# Nanobody mutations against ribosomal protein bS20

The target is the bacterial small ribosomal subunit protein bS20.

Target sequence: MANHKSALKRAKQNTIKQMRNRSYKTRLRNMVKKVNQAVEAQSVDEAKTILVETQSIIDKCASKGVIHKNTASRKISRLAKKVEALAG

Starting nanobody, numbered sequentially like the target: QVQLVETGGGLVQPGGSLRLSCTASGFTISKYLMTWYRQAPGKQRELVAVITKNGGITNYTDSVRGRFTISRDNTKNMVYLQMNSLKPEDTAVYYCNVVPFGSWGQGTQVTVSS

Computed backbone of the complex, before any changes:
């Protein structure tokens, strides 16, 4: 009896987790795209502002297991280099 | 208004260690990606290490990986670079930076020679 209710609770929690992870991945992809767009447009102030939020999302994605820490490390380094190169 | 002041450089023998400190003023670092760069004589400034706002993600250029550790103390508004197993190739002026500020401070000189 308790195992049946626990299994239903676990299945509902797994579905909620999958939806949350997809939402984080979409937000991350969109924010990385916005940083790259600001860099291509040579908009230093915009790239700076977007990078502040983007690095928070990368941190959260890594901490929640949405992306691997090694992937997060590569993303943060590449974005930092791109934005610094734009600023000179 | 925004200032980053690097300290802790010096002359050290190969294999030695130094700990660099970066003190920030005019803003709080707690929301920002922080970096260390270095510039050797006659070379372009290069990224050495990066750390996210909560310290959860770090990365390093390949030549220092395993030898250098970036850290931060948001309550003290400070960033650090622990440098172990120093090599002559690490000789440079080291700068901390908040990305993407356009201005660089004076930096701190690290010289590794016998």
């Amino acid at each position: 009896m308790a195992n049946h209710k626990s299994a239903l609770k676990r299945a509902k929690q797994n579905t909620i987790k999958q939806m949350r992870n997809r939402s984080y991945k979409t937000r991350l992809r969109n924010m990385v795209k916005k940083v790259n767009q600001a860099v291509e447009a040579q908009s230093v102030d915009e790239a700076k502002t977007i990078l502040v939020e983007t690095q928070s999302i990368i941190d959260k994605c890594a901490s929640k297991g949405v992306i691997h820490k090694n992937t997060a490390s590569r993303k943060i380094s590449r974005l930092a280099k791109k934005v610094e190169a734009l600023a000179g | 208004q925004v200032q980053l002041v690097e300290t802790g450089g010096g002359l050290v023998q190969p294999g030695g260690s130094l700990r660099l400190s970066c003190t920030a003023s005019g803003f709080t670092i707690s929301k920002y990606l922080m970096t260390w760069y270095r510039q050797a004589p006659g070379k372009q400034r290069e990224l050495v290490a990066v750390i996210t706002k909560n310290g959860g993600i770090t990365n390093y250029t390949d030549s220092v990986r395993g030898r250098f550790t970036i850290s931060r103390d948001n309550t003290k508004n400070m960033v650090y670079l622990q440098m172990n197993s120093l090599k002559p190739e690490d000789t440079a002026v080291y700068y901390c930076n908040v990305v993407p500020f356009g201005s660089w401070g004076q930096g701190t000189q690290v010289t590794v020679s016998s």

Every structure and binding outcome described here is a computational prediction, not a measurement.

## 1. P100Q and G102S

In the starting nanobody's CDR3, P100 rests against target K48, while G102 makes no lasting contact. Together, the mutations are predicted to improve binding greatly, and this design becomes the reference. Q100 brushes target K48, T49 and V52, S102 hydrogen-bonds to K48, and nanobody V99 gains contact with target E84. The serine hydroxyl plausibly helps, but neither mutation is tested alone.

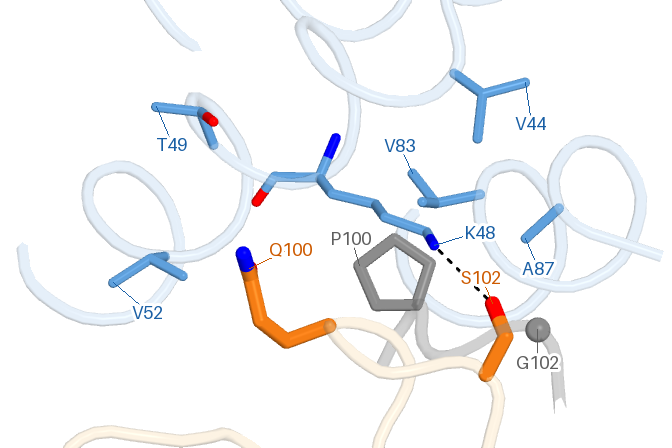
P100Q and G102S near target K48, T49 and V52, with old side chains gray, new ones orange and target residues blue. The close-ups each come from a single predicted structure, whose polar contacts are dashed; only those that persist from model to model count as bonds in the text.

## 2. I57L

I57 in CDR2 lies against target A62, K69, A72 and S73. With leucine, the modelled interaction is about as strong, so the reference stays. L57 trades target S73 for I58 and D59, suggesting that this patch accepts different hydrophobic shapes.

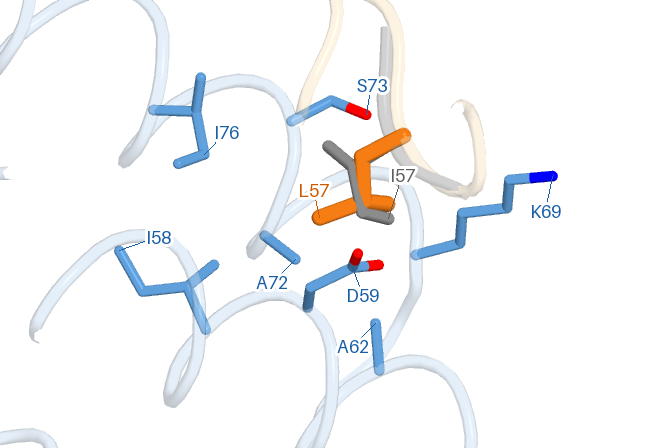
I57L beside target I58, D59, A62 and A72.

## 3. I57N

The same isoleucine, covering target A62, K69, A72 and S73, becomes polar. The calculation disfavors this mutation, and it is dropped. N57 hydrogen-bonds to target D59 but gives up the old packing, probably a poor exchange on a patch lined with alanines.

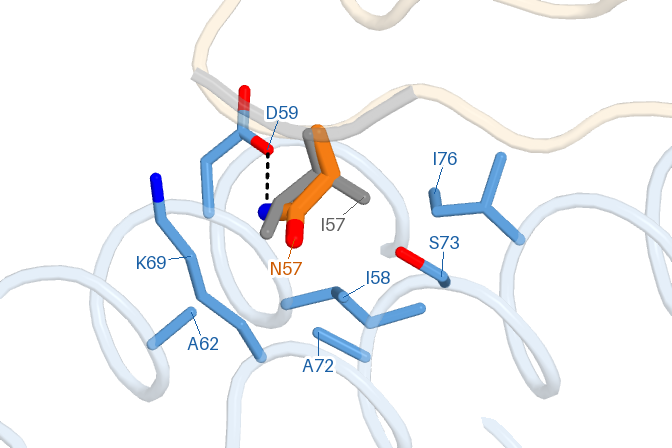
I57N among target D59, A62, K69 and A72.

## 4. V99W

V99 in CDR3 nestles against target L51, V83 and E84. Tryptophan is predicted to destabilize the complex severely and is not kept. The nanobody cannot be placed reliably, perhaps because the indole is too bulky for the space valine fills.

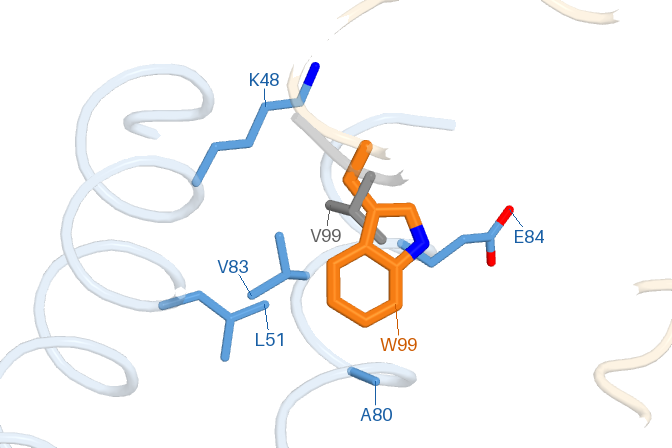
V99W near target L51, V83 and E84.

## 5. N54S

N54 in CDR2 only grazes target D59. Serine is predicted to improve binding and joins the reference. S54 hydrogen-bonds to D59 through both backbone and side chain, and nanobody L33 gains contact with target A80. The shorter side chain probably lets the loop present its donors to the carboxylate.

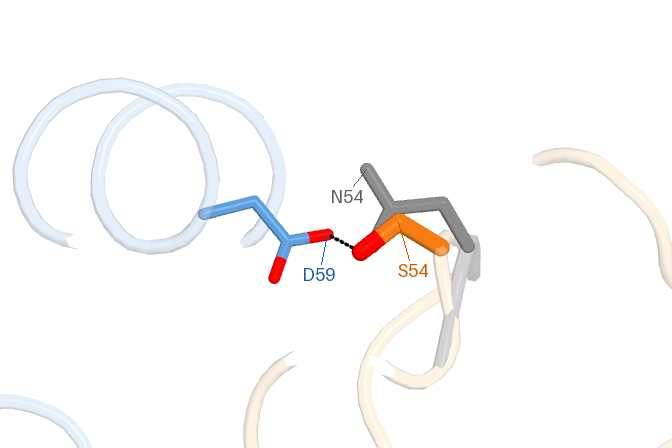
N54S next to target D59.

## 6. Y32G and L33F

In CDR1, Y32 leans on target V52, and L33 on target Q55, I76 and A80. The modelled interaction gets much weaker, and both mutations are discarded. No dependable binding arrangement emerges. Removing the ring at 32, crowding the site at 33, or both could be responsible.

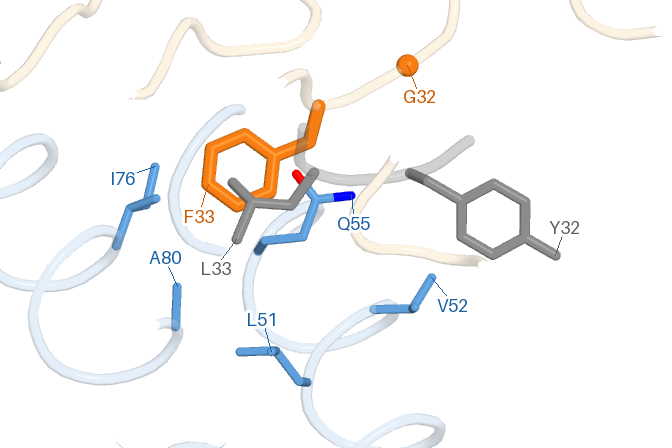
Y32G and L33F near target V52, Q55, I76 and A80.

## 7. L33I and N97S

L33 contacts target Q55, I76 and A80, while N97 in CDR3 hydrogen-bonds to target E84. This pair is strongly disfavored by the calculation, leaving the reference in place. S97 still bonds to E84, and I33 swaps target A80 for L51. Nanobody S54 loses its backbone bond to target D59. Isoleucine's branching may shift the fit, though the mutations' effects cannot be separated.

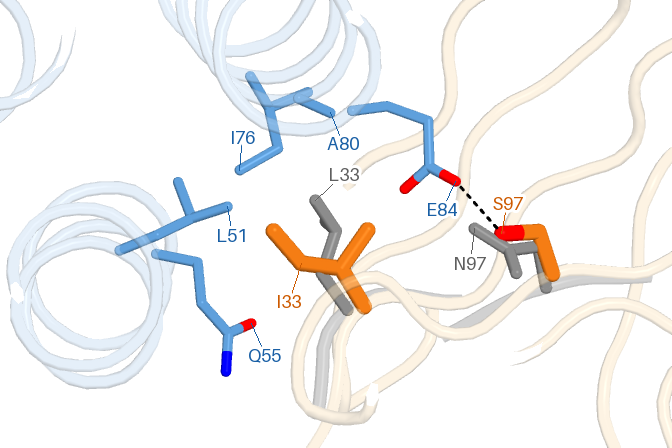
L33I and N97S with target L51, Q55, I76, A80 and E84.

## 8. Y32P and N59S

Y32 touches target V52, while N59 in CDR2 hydrogen-bonds to target S77 and the backbone of S73. These mutations are predicted to impair binding greatly and are set aside. P32 leaves V52 and just skims target Q55, while S59 keeps S73 but loses S77. Lost aromatic packing and a shorter polar reach may both matter.

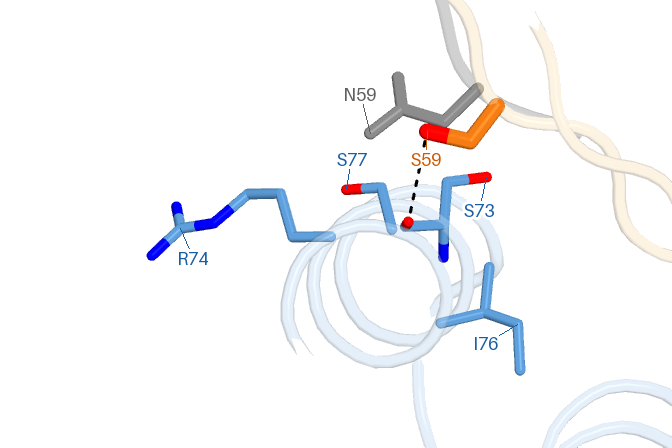
N59S beside target S73 and S77.

## 9. T35V

T35 in CDR1 makes only a glancing contact with target A80. Valine is predicted to destabilize the complex markedly, so threonine stays. V35 has no persistent target contact. Elsewhere, nanobody L33 loses target A80, L47 loses target K81, and N59 loses its bond to target S77. The hydroxyl may support the binding face, but the contacts do not explain how.

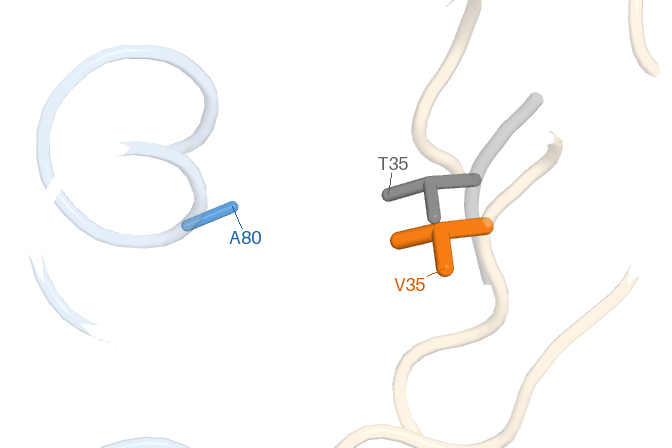
T35V near target A80.

## 10. K53A

K53 in CDR2 contacts target Q55 and S56, hydrogen-bonding to Q55 through its backbone and also to S56. Alanine leaves predicted binding essentially unchanged, and the reference stands. A53 retains only the backbone bond, which suggests that the lysine side chain contributes little overall.

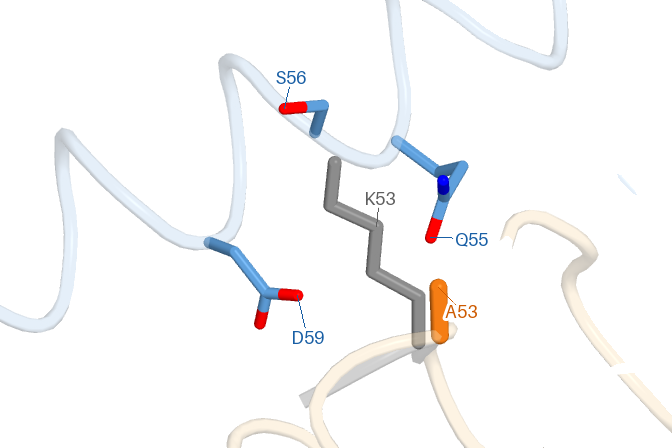
K53A beside target Q55 and S56.

## 11. G56R

G56 in CDR2 lightly brushes target D59 and K69. The calculation is indifferent to arginine, which is not carried forward. R56 settles against target S63 without a salt bridge to D59, so its charge apparently goes unused.

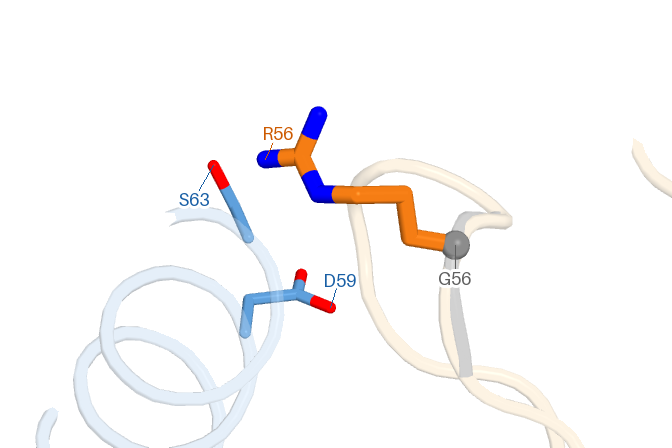
G56R near target D59 and S63.

## 12. I57L and S102L

I57 covers target A62, K69, A72 and S73, and S102 hydrogen-bonds to target K48. The modelled interaction gets weaker, and neither mutation is kept. L57 sits as in trial 2, while L102 abandons K48 for target A87. Nanobody N97 also loses its bond to target E84. Since I57L alone was neutral earlier, replacing the serine is the likelier cause.

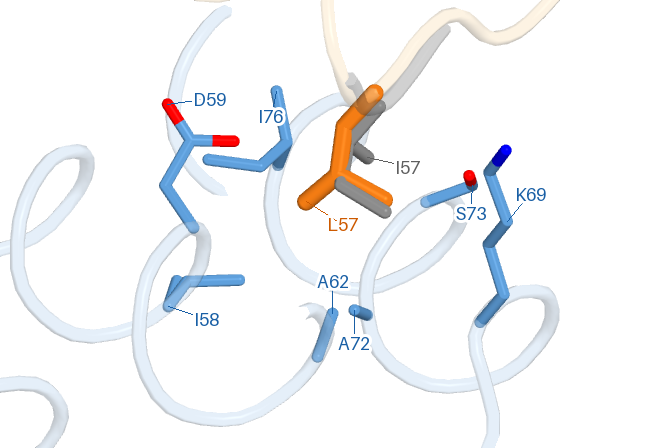
I57L among target I58, D59, A62 and K69.

## 13. S54P and I57L

S54 hydrogen-bonds to target D59, and I57 lies on the patch around target A62 and A72. The calculation heavily disfavors the pair, so the reference remains. P54 loses steady target contact, and L57 touches only target I58, A62 and A72. Given that leucine was tolerated alone, proline is the main suspect: it has neither a backbone NH nor a hydroxyl to offer D59.

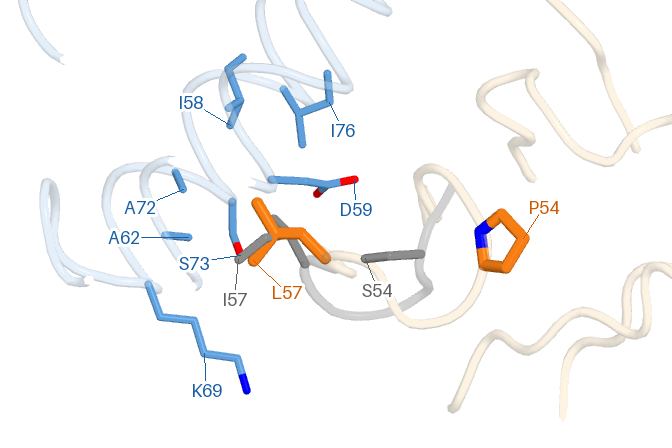
S54P and I57L near target I58, D59, A62 and A72.

## 14. K53A and N97R

K53 contacts target Q55 and S56, and N97 hydrogen-bonds to target E84. The combination is predicted to stabilize the complex and becomes the reference. A53 keeps the backbone bond to Q55, R97 forms a salt bridge with E84, and nanobody I57 gains contact with target I76. Because K53A alone was neutral, the new charge pair probably supplies the gain.

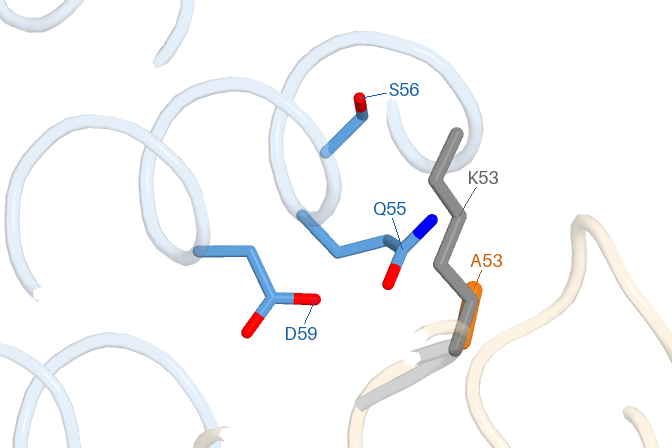
K53A with target Q55, S56 and D59.

## 15. L33N and V99N

L33 sits against target Q55, I76 and A80, and V99 against target V83 and E84. Two asparagines here are predicted to impair binding drastically and are rejected. The complex has no trustworthy modelled arrangement, plausibly because polar amides are costly to bury against these largely hydrophobic surfaces. Their separate effects are unknown.

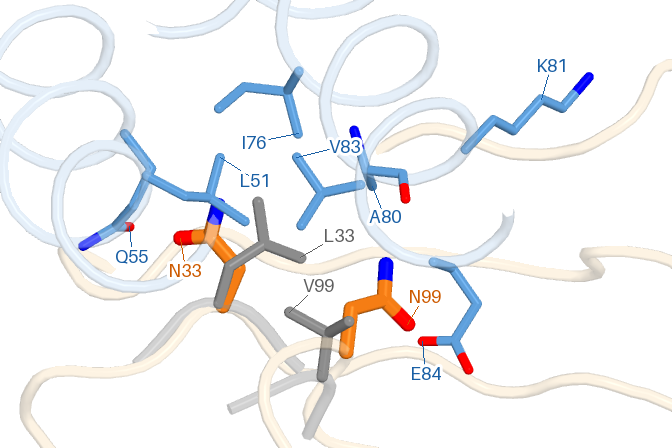
L33N and V99N laid onto the reference's pose, near target Q55, I76, A80 and V83.

## 16. Y32F and T35I

Y32 rests on target V52, while T35 is marginally in contact with target A80. The modelled interaction weakens, and the reference is retained. F32 still meets V52, and I35 grazes target A80 and E84, but nanobody Q100 loses its packing against target K48 and V52. Each mutation removes a hydroxyl. Trial 9 casts suspicion on position 35 without clearing position 32.

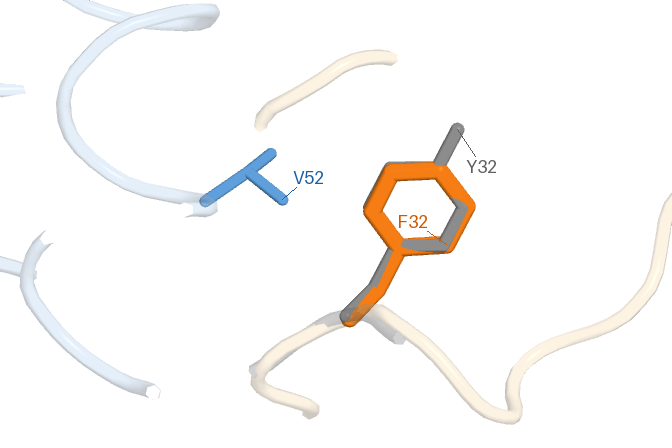
Y32F beside target V52.

## 17. I57V

I57 spans target A62, K69, A72, S73 and I76. Predicted binding hardly changes with valine, and isoleucine stays. V57 keeps only A72, S73 and I76, so a smaller hydrophobic footprint appears sufficient.

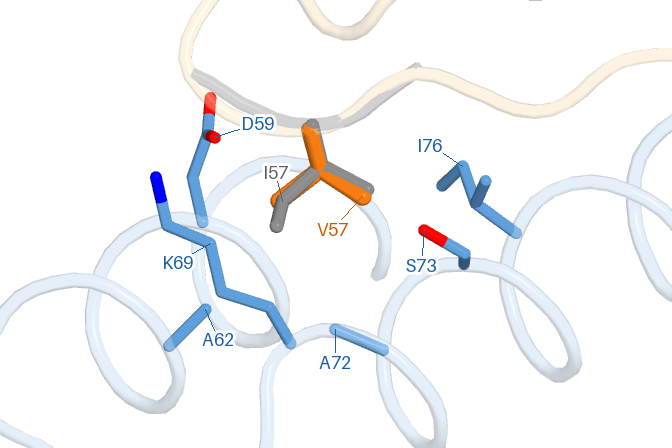
I57V near target A72, S73 and I76.

## The final design

The best design comes from trial 14 and carries K53A, N54S, N97R, P100Q and G102S. It is predicted to bind much more strongly than the starting nanobody, with a confidently modelled interface.

Final sequence: QVQLVETGGGLVQPGGSLRLSCTASGFTISKYLMTWYRQAPGKQRELVAVITASGGITNYTDSVRGRFTISRDNTKNMVYLQMNSLKPEDTAVYYCRVVQFSSWGQGTQVTVSS

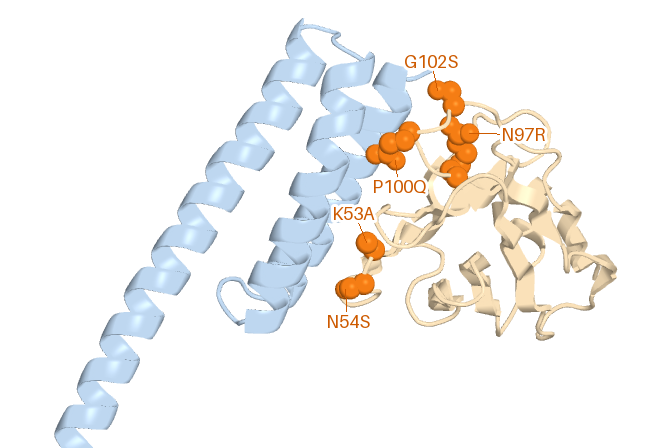
The final complex, with the target pale blue, the nanobody pale orange and side chains that differ from the start as orange spheres.

## What the target wants from a binder

The predictions favor moderately sized hydrophobic side chains against the target's helices: nanobody L33 on target I76 and A80, V99 on target V83, and isoleucine, leucine or valine at 57 near target A72. Nanobody Y32 covers target V52.

Around these, they favor well-placed polar partners. Nanobody S54, alongside T52, donates hydrogen bonds to target D59, and N59 bridges target S73 and S77. Nanobody R97 pairs with target E84, while Q100 and S102 engage target K48. Position 53 seems to contribute mainly its backbone, and 56 tolerates arginine without benefit.

The calculations argue against tryptophan at 99, asparagine at 57 and valine in place of T35. Evidence from paired mutations also cautions against proline at 54, leucine at 102, polar residues at 33 and 99, and other changes to Y32, L33 or N59.